Nanobody designs against a DUF1508 domain-containing protein

Target sequence: MINTDDTLRCTQGNDFYTEGKIYKVGRIVNNKHFQILTDNNTDHWYATLDDKGIYVSFDSEVADTKRACFEKINELSNDC

Starting nanobody, numbered sequentially along the chain: EVQLLESGGGLVQPGGSLRLSCAASGRPVSELILAWFRQAPGKERELVSEIDDDGDISYADSVKGRFTISRDNSKNTLYLQMNSLKPEDTAVYYCNALLIVGDKIKEYWGQGTLVTVSS

Predicted structure:
């Protein structure tokens, strides 16, 4: 379950998200879609959560960059 | 492909009422997740109310019981009825629409309408 202000680790970066960095969850749209804020919480893109994980994808019309992938910090912290 | 045009803002005394409208084009409002946001001077934009694509409605705690979000599918228009207005409600109000296309979301904004609540 993803909630506003949760933190996610970027596992695959792109022009907007840097691999290894921590990002904050913003607006929750539904159980599948939510915002991930960018650096300094200045902007956002909408992520999808499904059986492929947590990722942000783009239309080429909006941005010419690859998708970014994320994982929950709480799950990673528990594994350590 | 979705365009949003807000109207209905203005100057109103505390305790007064206003109804904001957001006329949509390009897609039926029944296919959109629709919301009202507001931004007061010097503050971050905040979610006020939302109707999702299943018709479920939510409100920010600060407006519950005073504001009512609705939509009219035949006029392709989103509304915000604002009652018992307070000076803290002063802000530019924005219409927001999300369109889910496959595994992606497209986000659309209107230009905003100013609401000033002042004695």
């Amino acid at each position: 379950m993803i909630n506003t202000d949760d933190t996610l680790r970027c596992t695959q970066g792109n022009d907007f998200y840097t691999e290894g960095k921590i990002y904050k969850v913003g607006r929750i749209v539904n159980n599948k879609h939510f915002q991930i804020l960018t650096d300094n919480n200045t902007d956002h893109w909408y992520a999808t959560l499904d059986d492929k994980g947590i990722y942000v994808s783009f239309d080429s019309e909006v941005a010419d960059t690859k998708r970014a992938c994320f994982e929950k910090i709480n799950e990673l912290s528990n594994d350590c | 492909e979705v365009q949003l045009l807000e109207s209905g803002g203005g100057l109103v005394q505390p305790g007064g009422s206003l109804r904001l409208s957001c006329a949509a084009s390009g897609r039926p409002v029944s296919e959109l997740i629709l919301a009202w946001f507001r931004q007061a001077p010097g503050k971050e934009r905040e979610l006020v109310s939302e109707i999702d694509d299943d018709g479920d409605i939510s409100y920010a705690d600060s407006v519950k019981g005073r504001f009512t979000i609705s939509r009219d599918n035949s006029k392709n228009t989103l509304y915000l009825q604002m009652n018992s207005l307070k000076p803290e409600d002063t802000a530019v109000y924005y219409c927001n629409a999300l369109l889910i296309v496959g595994d992606k979301i497209k986000e659309y904004w209107g230009q905003g309408t100013l609401v000033t609540v002042s004695s």

The structures and binding effects described here, however plausible, were computed and not measured.

The first design combined L98I and I105T in the nanobody's CDR3. Leu98 had rested against the target's Arg27, Val29 and Tyr46, and Ile105 against its His33 and Tyr46. Predicted binding was reduced. No reliable pose emerged, perhaps because reshaping one hydrophobic side chain and making the other polar weakened the packing around Tyr46.

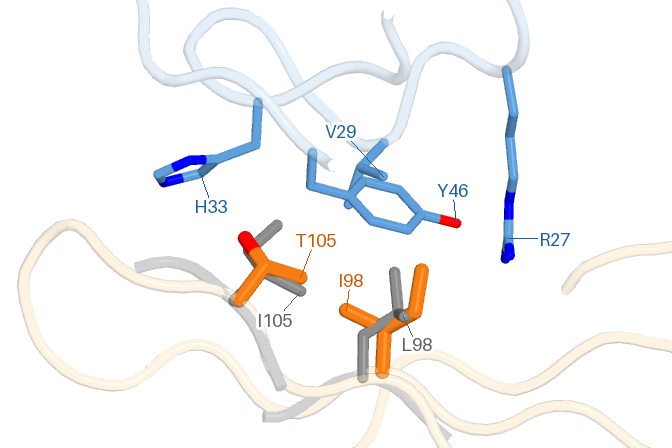
L98I and I105T near target Arg27, Val29, His33 and Tyr46, with old side chains gray, new ones orange and target residues blue. The close-ups each come from a single predicted structure, whose polar contacts are dashed; only those that persist from model to model count as bonds in the text.

Next, I33V in CDR1 was paired with L98G. Both original residues had touched the target's Val29. The calculation disfavored the pair and could not place the nanobody with confidence. Both mutations removed carbon, which probably left Val29 poorly covered.

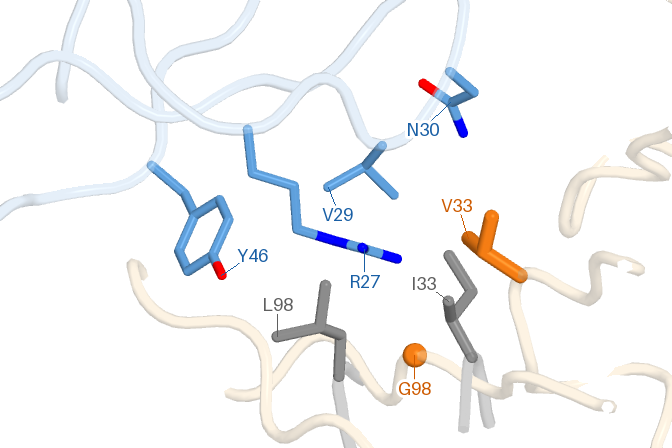
I33V and L98G beside target Arg27, Val29, Asn30 and Tyr46.

N96D and L98Y changed two CDR3 neighbors of the target's Arg27: Asn96 had hydrogen-bonded to it, and Leu98 had packed against it. This design was less likely to bind, by the model, and its pose was uncertain. Aspartate could in principle pair with arginine, but the nanobody's Glu50 and Glu107 already did so. Excess charge or the bulk of tyrosine may have been responsible.

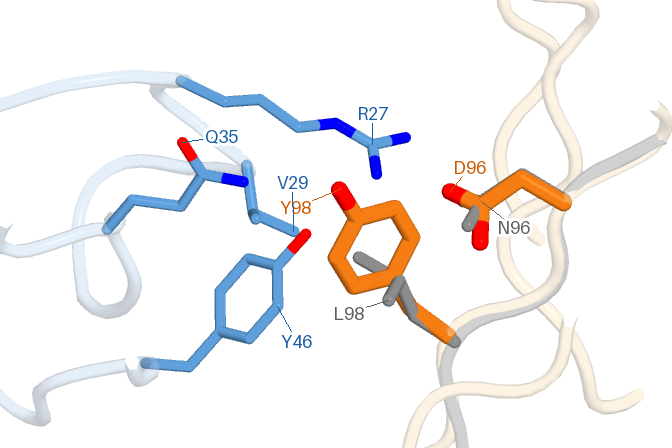
N96D and L98Y overlaid on the parent's pose, with target Arg27, Val29, Gln35 and Tyr46.

K104N and K106N replaced two CDR3 lysines. Lys104 had lain along the target's Ser57, Phe58 and Asp59, while Lys106 had formed a salt bridge with Asp59. Predicted binding was essentially unchanged, and the parent sequence was kept. Asn104 packed on Ser57 and Phe58 and hydrogen-bonded to the Phe58 backbone, while Asn106 only grazed Asp59 and Val62. The nanobody's Asp103 gained a hydrogen bond to target Tyr55 but came near the like charge of target Asp50. Gains and losses may have canceled.

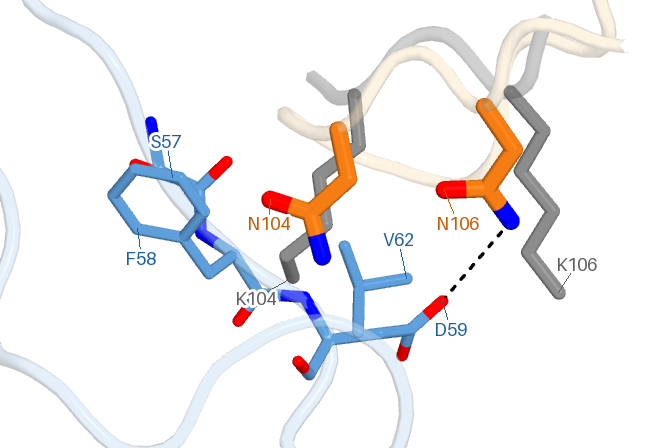
K104N and K106N with target Ser57, Phe58, Asp59 and Val62.

Another design joined N96E with I105Y, altering the hydrogen bond to the target's Arg27 and the packing on its His33 and Tyr46. The combination was computed to be unfavorable. With no dependable pose, the cause was unclear, though both larger side chains could have crowded the interface.

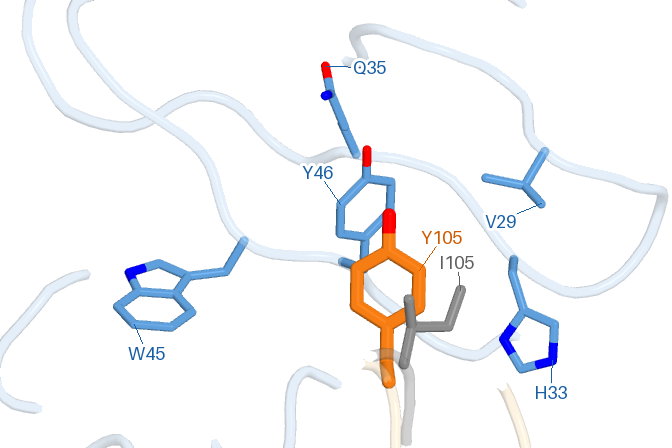
I105Y overlaid on the parent's pose, among target Val29, His33, Gln35, Trp45 and Tyr46.

I33H and K106Y followed, at the residues that had packed on the target's Val29 and paired with its Asp59, respectively. Predicted binding improved, and this design became the parent sequence. The new histidine still touched Val29. Tyr106 hydrogen-bonded to Asp59 and packed against both Asp59 and Val62, and the nanobody's Asp103 gained packing on target Thr48. A ring offering both surface and a hydroxyl plausibly suited that loop, but neither mutation was tested alone.

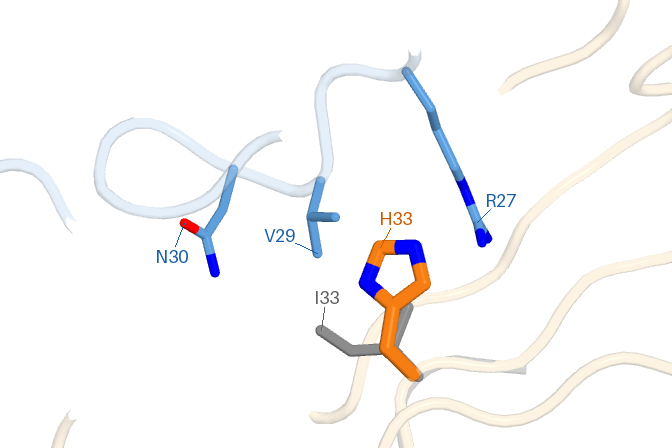
I33H beside target Arg27, Val29 and Asn30.

D103N removed a charge from CDR3. Asp103 had made a backbone hydrogen bond to the target's Thr48, packed on Thr48 and Tyr55, and hydrogen-bonded to Ser57. The mutation was predicted to destabilize the complex. Asn103 kept the Thr48 and Tyr55 contacts but lost the bond to Ser57, while the nanobody's Lys104 formed a salt bridge with target Asp59. In this setting, the lost bond may have outweighed the new pairing.

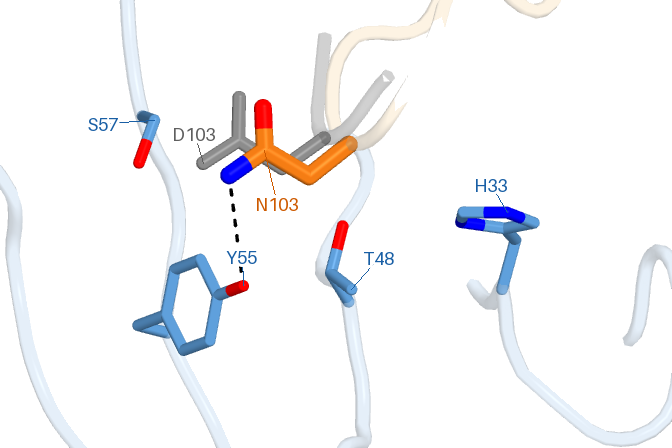
D103N with target His33, Thr48, Tyr55 and Ser57.

A35Y in CDR1 was combined with I105L. Ala35 had only brushed the target's Arg27, and Ile105 had sat against its His33 and Tyr46. The calculation strongly disfavored this design and gave no trustworthy pose. Tyrosine may have been too large for the space near Arg27, although leucine's different branching could also have mattered.

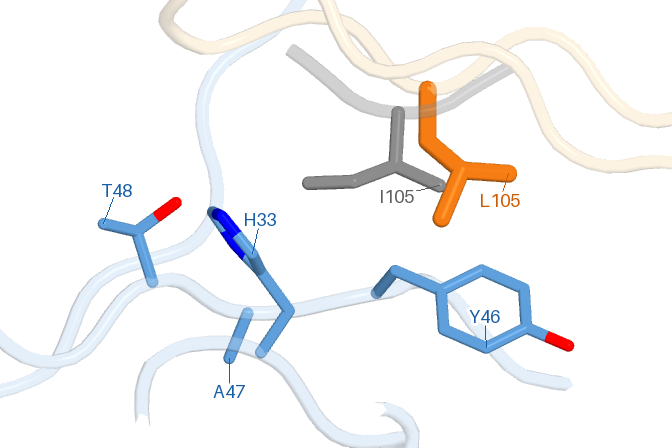
I105L overlaid on the parent's pose, with target His33, Tyr46, Ala47 and Thr48.

I105V shortened the side chain on the target's His33 and Tyr46, and the accompanying Y106K removed the ring from its Asp59 and Val62. Predicted binding stayed about the same, so the parent sequence remained. Val105 kept isoleucine's partners, and Lys106 restored the salt bridge with Asp59. A smaller beta-branched hydrophobic residue thus seemed tolerable at 105, and the earlier gain could not safely be credited to Tyr106 alone.

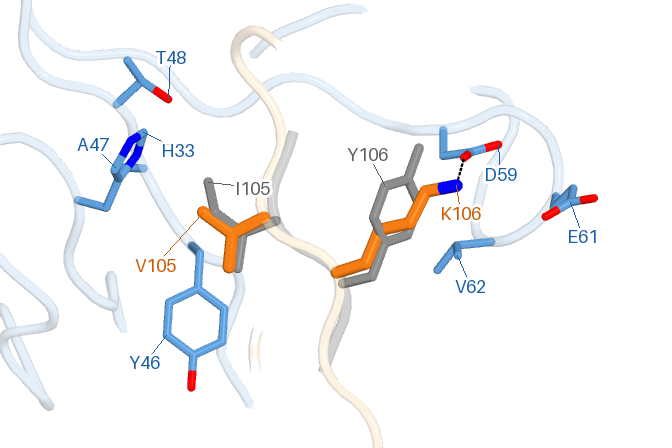
I105V and Y106K with target His33, Tyr46, Ala47, Thr48, Asp59, Glu61 and Val62.

D103N then returned together with K104I. Asp103 had contacted the target's Thr48, Tyr55 and Ser57, and Lys104 its Ser57, Phe58 and Asp59. This design was much more likely to bind, by the model, and became the parent sequence. Asn103 again held Thr48 and Tyr55 without the Ser57 bond, and Ile104 covered the same residues as the lysine. Since D103N alone had been unfavorable in the same parent, the gain pointed to K104I, by itself or in concert with Asn103. Isoleucine probably offered a firmer nonpolar surface to Phe58 with no charge to bury.

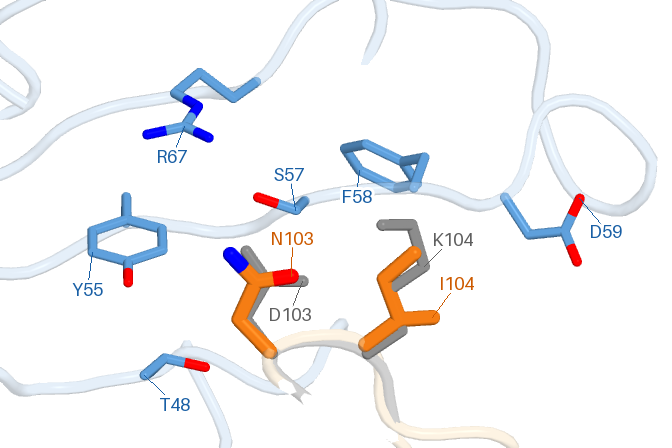
D103N and K104I with target Thr48, Tyr55, Ser57, Phe58, Asp59 and Arg67.

E50V in CDR2 came with Y106V. Glu50 had formed a salt bridge with the target's Arg27, and Tyr106 had engaged its Asp59 and Val62. Predicted binding fell sharply. Val50 made no lasting contact with the target, and Val106 barely reached Val62. Because an earlier design had tolerated losing most contact at 106, the broken salt bridge was the likelier cause, though it was not isolated.

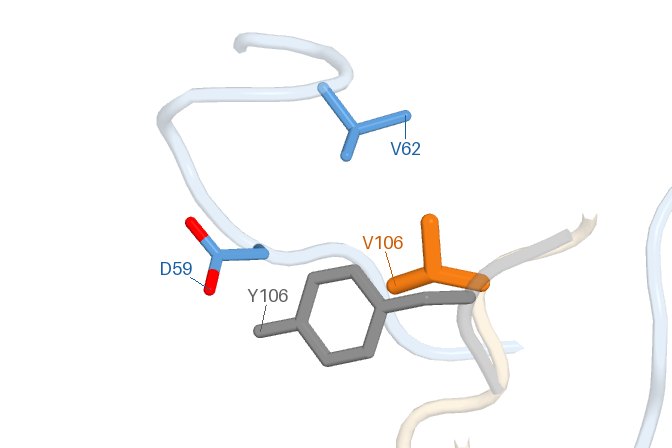
Y106V near target Asp59 and Val62.

L98W and Y106L changed the leucine lying on the target's Arg27, Val29 and Tyr46 and the tyrosine on its Asp59 and Val62. The pair was computed to be highly unfavorable, and no convincing pose was found. Tryptophan may have overfilled the site at 98, while leucine at 106 could not have kept the side-chain hydrogen bond to Asp59.

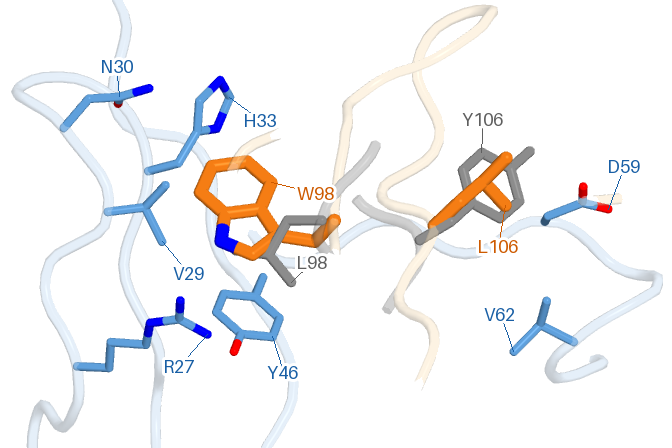
L98W and Y106L overlaid on the parent's pose, with target Arg27, Val29, Asn30, His33, Tyr46, Asp59 and Val62.

D53E lengthened a CDR2 residue that had no persistent contact with the target. The calculation favored it, and it was carried into the parent sequence. Glu53 made no steady contact either, so the contacts did not explain the gain.

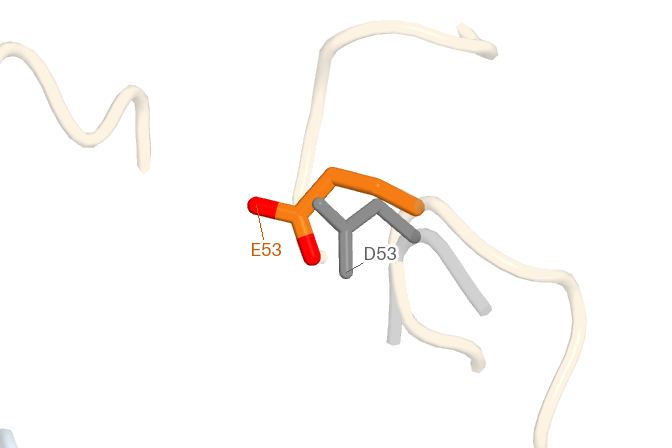
D53E, with no target residue close enough to be drawn.

A35G and E107G removed two side chains. Ala35 had grazed the target's Arg27, whereas Glu107 in CDR3 had formed a salt bridge with Arg27, hydrogen-bonded to His44 and Tyr46, and packed on Tyr46. The mutations were predicted to destabilize the complex severely, and the pose became unreliable. Losing the glutamate's network was the most plausible reason, although two glycines could also have loosened the nanobody itself.

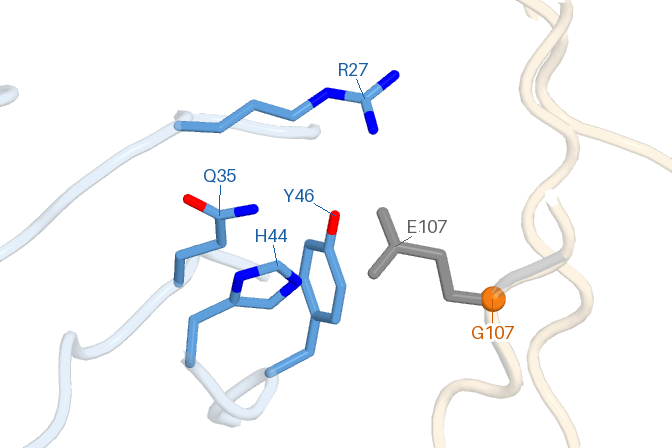
E107G overlaid on the parent's pose, with target Arg27, Gln35, His44 and Tyr46.

L98I was then made alone, in a parent sequence where Leu98 packed on the target's Val29 and Tyr46. Predicted binding was greatly reduced. Ile98 touched the same residues, but the nanobody's Asn103 lost its packing on target Thr48. Branching closer to the backbone may have shifted CDR3, suggesting that this site depended on shape as well as hydrophobicity.

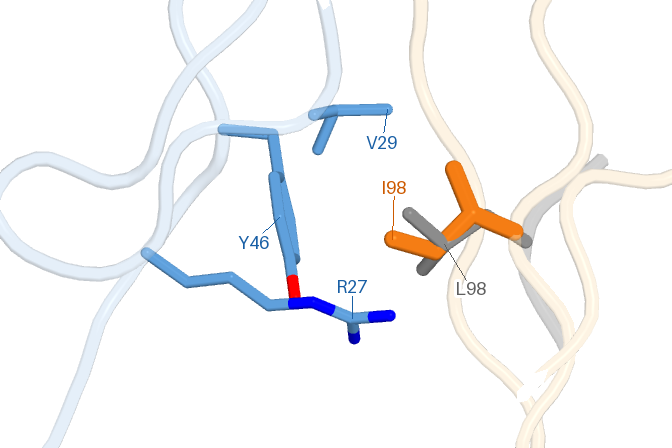
L98I with target Arg27, Val29 and Tyr46.

I104Q put a polar side chain where isoleucine had covered the target's Ser57, Phe58 and Asp59. By the model, this design was far less likely to bind. Gln104 touched Asp59 and hydrogen-bonded to its backbone but left Ser57 and Phe58, and the nanobody's Tyr106 lost its packing on Asp59. The new bond apparently could not replace close contact with Phe58, which lysine, asparagine and isoleucine had all maintained.

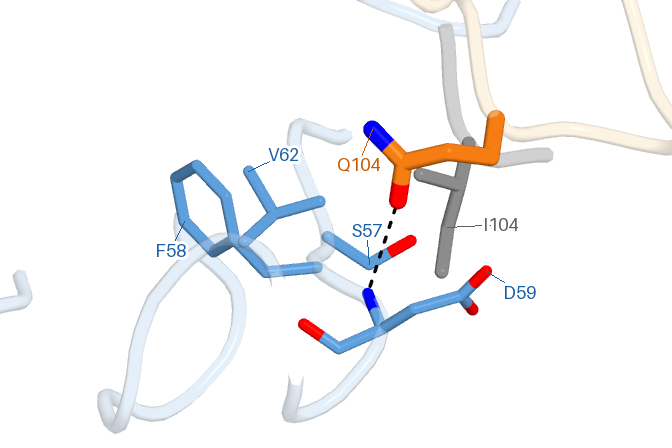
I104Q with target Ser57, Phe58, Asp59 and Val62.

The best design overall carried I33H, D53E, D103N, K104I and K106Y. Its predicted binding was much improved over the start, and its interface was modelled with confidence.

Final nanobody sequence: EVQLLESGGGLVQPGGSLRLSCAASGRPVSELHLAWFRQAPGKERELVSEIDEDGDISYADSVKGRFTISRDNSKNTLYLQMNSLKPEDTAVYYCNALLIVGNIIYEYWGQGTLVTVSS

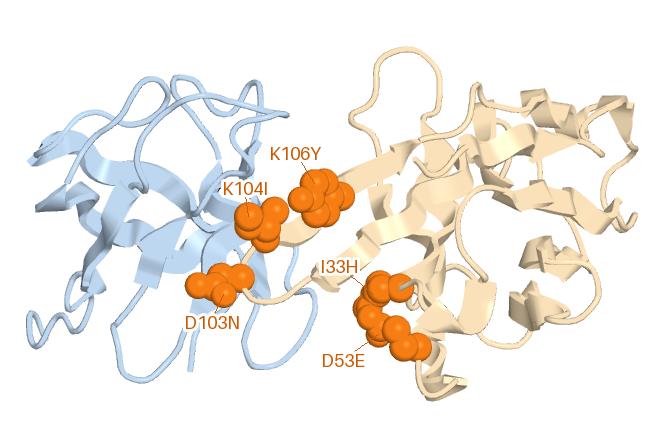
The final complex, with the target pale blue, the nanobody pale orange and side chains that differ from the start as orange spheres.

The predictions favored a nanobody that surrounded the target's Arg27 with Glu50 and Glu107 for salt bridges, neutral Asn96 for a hydrogen bond and framework Phe37 for packing. Glu107 also secured target His44 and Tyr46. The neighboring surface of Val29, His33 and Tyr46 called for closely fitted side chains: the nanobody's His33 on Val29, leucine specifically at 98, Ile100 on target His33, and isoleucine or valine at 105. Farther along CDR3, the calculations favored hydrophobic Ile104 against target Ser57 to Asp59, with Asn103 on Thr48 and Tyr55 favored only alongside it. Position 106 was more permissive, with tyrosine or lysine able to engage Asp59, and glutamate was preferred at 53 for no evident reason.

The clearest changes to avoid, each computed to be unfavorable alone, were isoleucine at 98, glutamine at 104, and asparagine at 103 while 104 was still lysine. On the weaker evidence of paired mutations, the predictions also argued against removing either glutamate beside Arg27, placing an acid at 96, putting glycine or an aromatic ring at 98, changing Ala35, or using threonine, leucine or tyrosine at 105.